A proline, the second of a consecutive pair, sat in a loop at the heart of this site on dihydrodipicolinate reductase from Rhodobacterales, with aromatic residues on the strands nearby. The binder was an antibody Fv.

Target sequence: MRQFVLFFMLCWPLAVQADEAAWTPLSGAQISAALTGRVVQYGSAWQDFRASGKTLYNAGRDSWGYWRVEGDQYCSQWPPSDLWACYDMTGNGDRLRFIGAAGDISEAVYRPAAD

Starting design: VH: EVQLVESGGGLVQPGGSLRLSCAASGFTFSDAFMNWVRQAPGKGLEWVGEIYSKLADYTTHYAESVKGRFTISRDDSKNSLYLQMNSLKTEDTAVYYCARLAATSSRRRRGVTNMAPWGQGTTVTVSS VL: DIVMTQTPLSLSVTPGQPASISCKSSQSLVFPFGINVLNWVLQKPGQSPQRLIYEASNRDSGVPDRFSGSGSGTDFTLKISRVEAEDVGVYYCMQDRSLYTFGQGTKLEIK

All structures and effects on binding were computed from models of the complex rather than measured. Numbering is sequential along each chain, not an antibody scheme. Binder residues carry VH or VL, and all others belong to the target.

In the starting design, VH F33 and VH Y52 lay against the prolines P79 and P80, VL Y100 met P80, and VH R100 formed a salt bridge with D82. CDR-L1 covered an aromatic patch including Y42, Y57, W78 and Y87. Each step was made on the baseline, the best design up to that point, and compared with it.

## Step 1: VH F33Y, VH R109G and VL D96S

In this mutant, predicted target binding was diminished. VH F33 in CDR-H1 had covered the loop from P79 to D82, VH R109 in CDR-H3 had rested on C86, and VL D96 in CDR-L3 had grazed P80. The mutant could not be placed reliably, so no single mutation could be blamed, and the baseline stood.

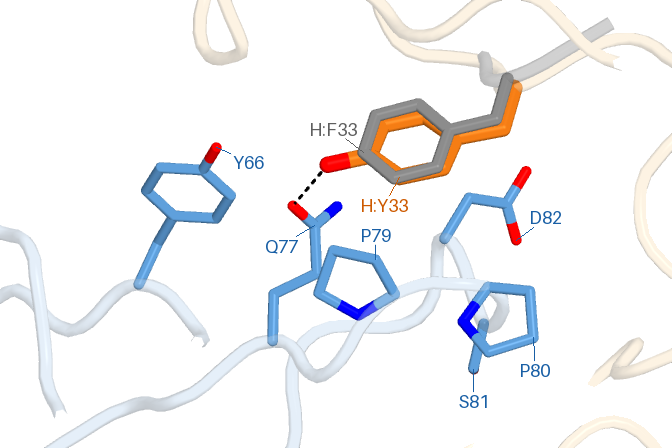
VH F33Y near target Y66, Q77 and P79 to D82, with the old side chain gray, the new one orange and target residues blue. Each close-up shows one of several predicted models, with close polar atoms joined by dashes; the text follows the consensus of the predictions, so the two can differ.

## Step 2: VH L55I and VL F31E

These mutations were predicted to make the antibody bind worse and were dropped. VH L55 in CDR-H2 had only brushed Y66, Q77 and W84, whereas VL F31 in CDR-L1 had pressed against S63 and W78. Placing a carboxylate beside tryptophan may have carried a desolvation cost, but no dependable structure emerged to support that inference.

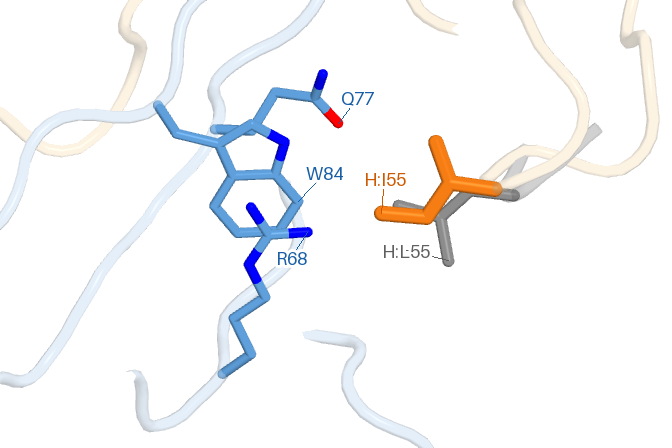
VH L55I, overlaid on the baseline pose, with target R68, Q77 and W84.

## Step 3: VL Y100R

With VL Y100R, the binder was expected to engage the target more readily. Both tyrosine and arginine at this CDR-L3 position lay against P80 and hydrogen-bonded to its backbone, so the contacts alone did not explain the gain. A proline's backbone can accept hydrogen bonds but cannot donate them, and arginine's flexible, charged donor may have suited that carbonyl better. This design became the baseline.

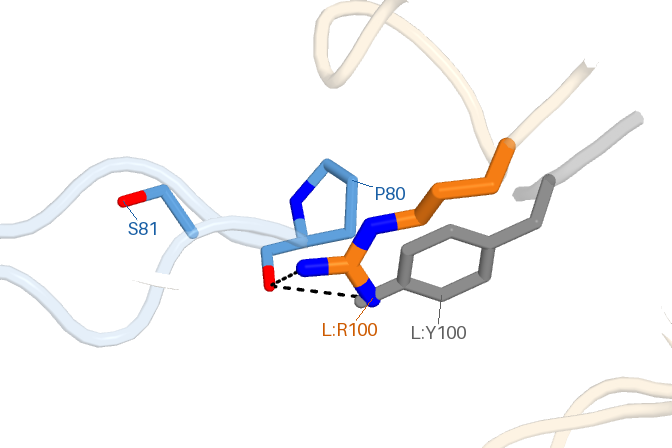
VL Y100R beside target P80 and S81.

## Step 4: VH Y52R, VL R97Y and VL R100Y

This mutant's computed binding was greatly diminished, and it was discarded. VH Y52 in CDR-H2 had covered both prolines, and VL R97 in CDR-L3 had hydrogen-bonded to S63, despite the like charge of R61 nearby. VL R100Y undid the previous gain at P80. The new arrangement was too uncertain to divide the loss among them.

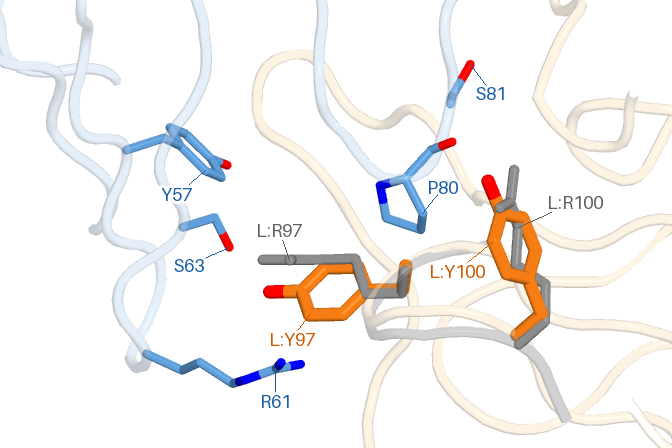
VL R97Y and VL R100Y, overlaid on the baseline pose, with target Y57, R61, S63, P80 and S81.

## Step 5: VH Y52Q, VH A102R and VH A103M

Together these made the antibody bind far worse in the prediction, and none was kept. The ring on P79 and P80 was removed, while two CDR-H3 alanines grew much larger: VH A102, which had sat against S81, and VH A103, which had skimmed L83. Lost packing and crowding were both plausible, though the model settled on no clear complex.

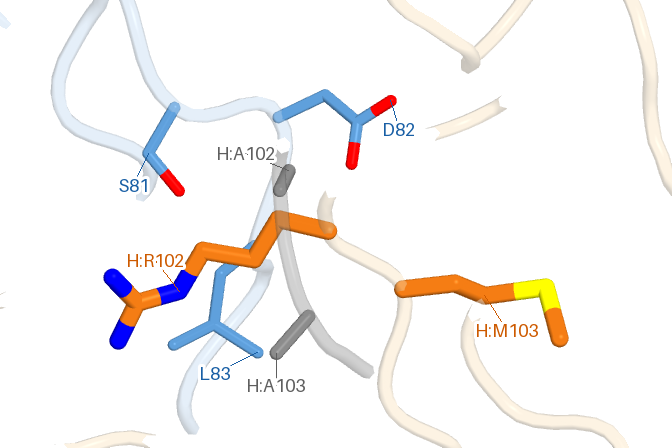
VH A102R and VH A103M beside target S81, D82 and L83.

## Step 6: VH Y52R, VH A56Y and VL R100Y

Carrying these mutations, the binder was modelled as binding much less readily, so the baseline held. Two partners of P80 changed at once, and a bulky ring replaced the methyl group of VH A56, which had touched Y66 from CDR-H2. Without a trustworthy pose, it remained unknown whether that ring had room.

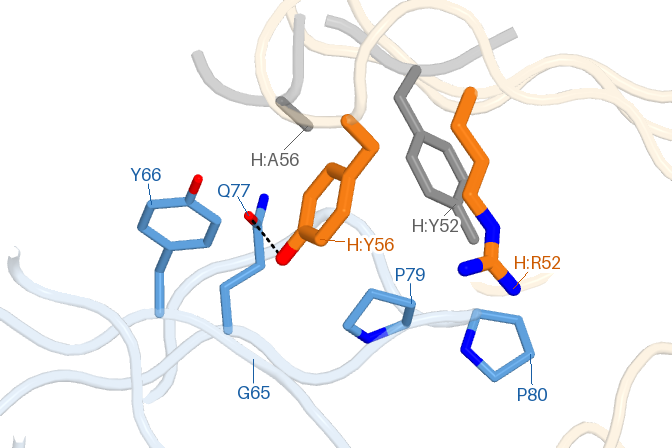
VH A56Y and VH Y52R with target G65, Y66, Q77, P79 and P80.

## Step 7: VL L99P and VL R100Y

Predicted binding fell in this CDR-L3 mutant, which was set aside. VL L99 had made only glancing contact with P80, while VL R100 had bonded to its backbone. The new contacts could not be established. Giving up the arginine might have sufficed, although proline could also have constrained the loop.

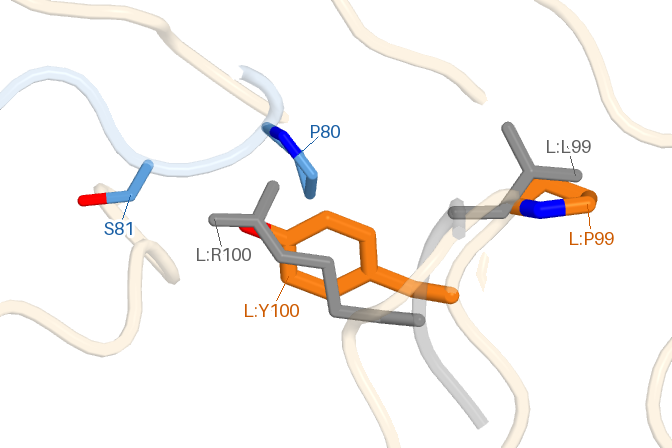
VL L99P and VL R100Y beside target P80 and S81.

## Step 8: VH R108S and VL R100Y

This pair was computed to make binding far worse and was not retained. VH R108 in CDR-H3 had scarcely reached Q73, and the mutant had no convincing placement. The reversion at P80 probably contributed, but the contacts did not account for so large a loss.

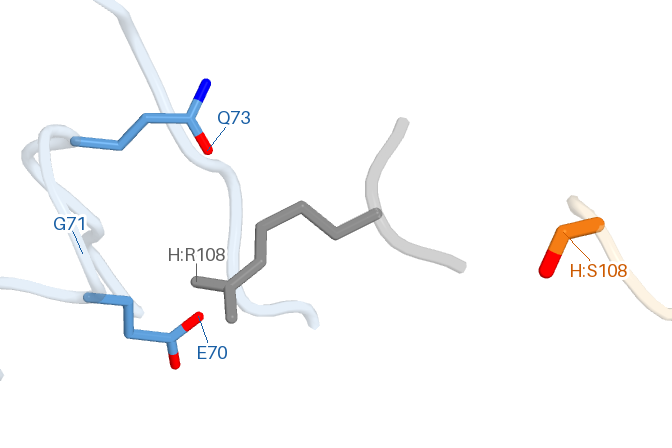
VH R108S, overlaid on the baseline pose, with target E70, G71 and Q73.

## Step 9: VH F33Y, VL F31G and VL F33M

With these three phenylalanines replaced, the binder was predicted to bind more readily. In the baseline, VH F33 had contacted Q77 and P79 to D82, with a backbone hydrogen bond to D82. Tyrosine preserved that hold on the loop and added a hydrogen bond to Q77, presumably through its hydroxyl.

In CDR-L1, VL F31G gave up packing against S63 and W78 and left just a light touch on Y57. VL F33M traded broad contact with the aromatic patch for packing against Y42 and a backbone hydrogen bond to Y57. Meanwhile VL P32 gained S63 and VH L55 gained Y66. Less bulk may have let CDR-L1 settle differently, but no mutation was isolated, and VH F33Y had also been in the unsuccessful step 1. All three entered the baseline.

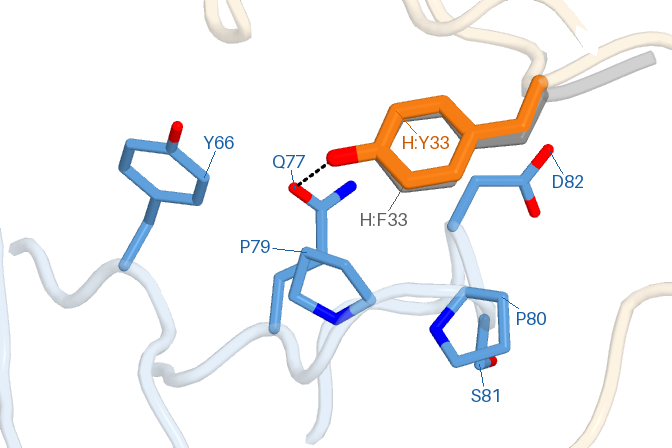
VH F33Y with target Y66, Q77 and P79 to D82.

## Step 10: VH Y52V

In this single mutant, modelled binding was sharply diminished. Tyrosine had lain across P79 and P80, whereas valine made no lasting target contact. Aromatic faces pair well with proline rings, and valine was probably too short to reach them. Losing this ring may also have hurt in steps 4, 5 and 6. The tyrosine stayed.

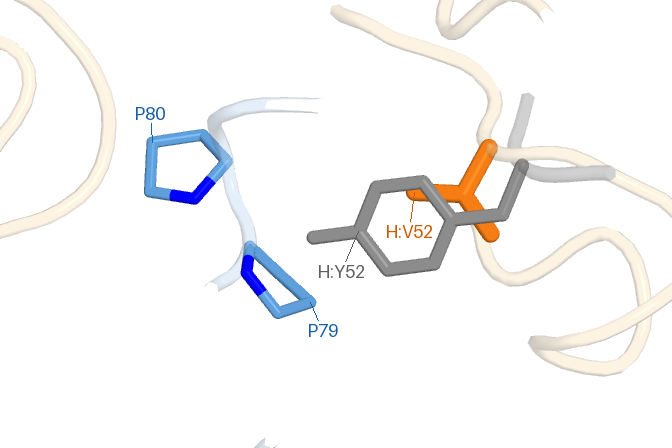
VH Y52V beside target P79 and P80.

## Step 11: VL M33F and VL R97F

These mutations were expected to make the antibody bind worse, leaving the baseline unchanged. At VL 33, phenylalanine met Y57 and W78 but lost methionine's Y42 contact and the backbone bond to Y57. VL F97 still lay against R61, without the charge repulsion, but could not hydrogen-bond to S63. VL S28 also lost a backbone bond to R61, and VL P32 left S63. The lost bonds may have outweighed the electrostatic relief.

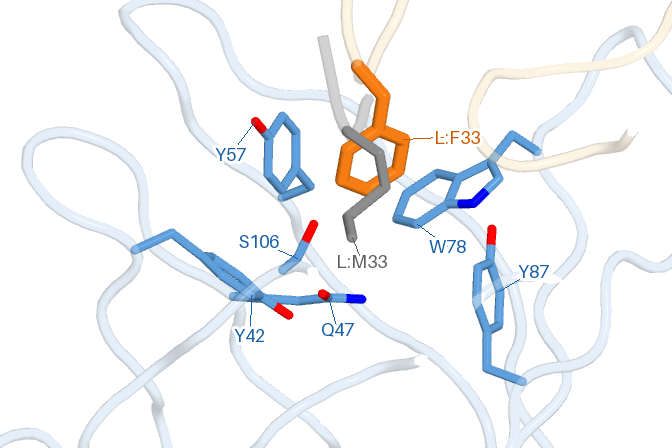
VL M33F among target Y42, Q47, Y57, W78, Y87 and S106.

## Step 12: VH A56K and VL M33F

With this pair, the binder was predicted to bind far less readily, and neither was adopted. VH K56 still touched Y66, but its neighbour VH L55 lost Y66 and W84, suggesting that lysine displaced CDR-H2. VL F33 contacted Y42, Y87 and F98 yet again lacked the backbone bond to Y57, and VL R97 no longer leaned on R61. Either mutation could have driven the loss.

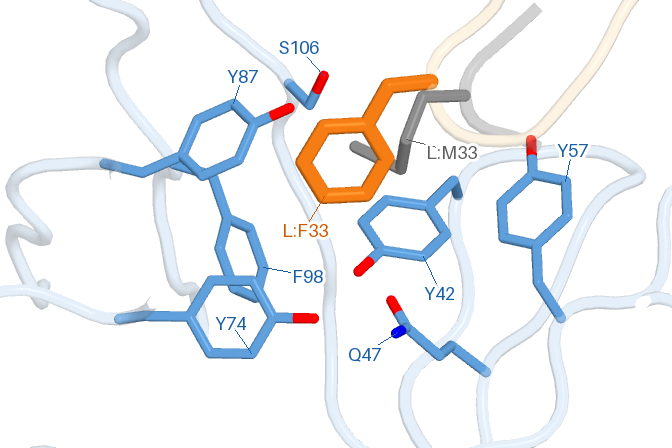
VL M33F among target residues including Y42, Y57, Y87 and F98.

## Step 13: VH D31F

Computed binding dropped steeply for this mutant, and it was rejected. VH D31 in CDR-H1 had made only marginal contact with D82, and no reliable complex was obtained with phenylalanine. The contacts did not explain the result, though a large hydrophobic group may have disturbed the loop carrying VH Y33.

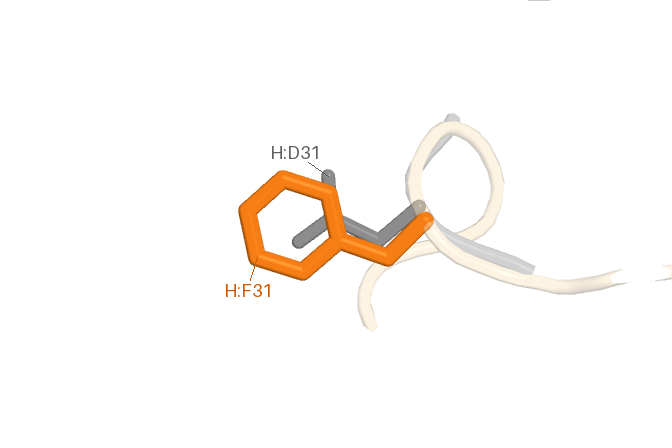
VH D31F, overlaid on the baseline pose, with no target residue close enough to draw.

## Step 14: VH E50D and VL S98E

These mutations were predicted to make the antibody bind better, and both were kept. VH 50 in CDR-H2 merely grazed P80 before and after. In CDR-L3, VL S98 had lacked a consistent partner, whereas glutamate lay along R61 and formed a salt bridge with it, although VL S28 lost its backbone bond to R61. The negative charge may have offset repulsion between R61 and VL R97, but the two mutations were not tested separately.

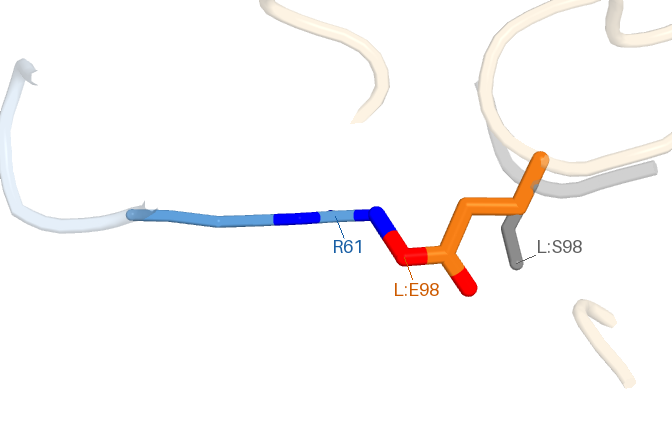
VL S98E beside target R61.

## What the predictions favored

The best design came from step 14 and carried VH F33Y, VH E50D, VL F31G, VL F33M, VL S98E and VL Y100R. Its predicted binding was far better than the start's, with moderate confidence in the interface.

Final design: VH: EVQLVESGGGLVQPGGSLRLSCAASGFTFSDAYMNWVRQAPGKGLEWVGDIYSKLADYTTHYAESVKGRFTISRDDSKNSLYLQMNSLKTEDTAVYYCARLAATSSRRRRGVTNMAPWGQGTTVTVSS VL: DIVMTQTPLSLSVTPGQPASISCKSSQSLVGPMGINVLNWVLQKPGQSPQRLIYEASNRDSGVPDRFSGSGSGTDFTLKISRVEAEDVGVYYCMQDRELRTFGQGTKLEIK

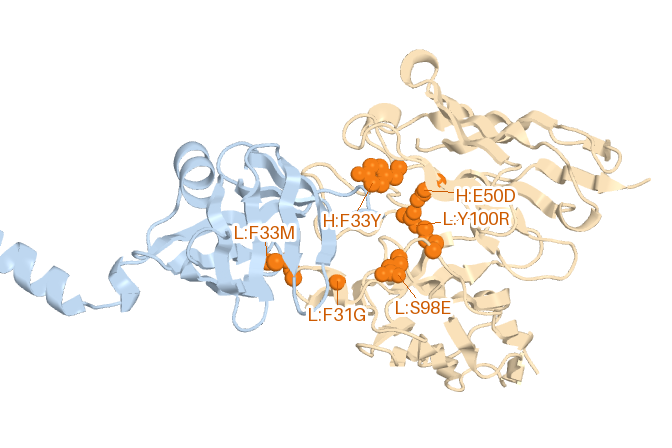
The whole final complex, with the target pale blue, the binder pale orange and side chains that differ from the start as orange spheres.

The predictions favored a binder that surrounded the proline loop: an aromatic ring at VH 52 across P79 and P80, and arginine at VL 100 for the P80 backbone. Single mutations supported both choices. Tyrosine at VH 33 covered the loop and bonded to Q77, VH R100 paired with D82, and VH T104 and VH M115 met L83.

Around that core, the evidence came from combined mutations. It favored leucine at VH 55 and a small residue at VH 56 against Y66, glycine, proline and methionine at VL 31 to 33 by the aromatic patch, a hydrogen-bonding side chain at VL 97 for S63, and an acid at VL 98 for R61. The predictions argued most directly against removing the VH Y52 ring or placing phenylalanine at VH 31, and more tentatively against enlarging VH A56 or restoring phenylalanine at VL 33.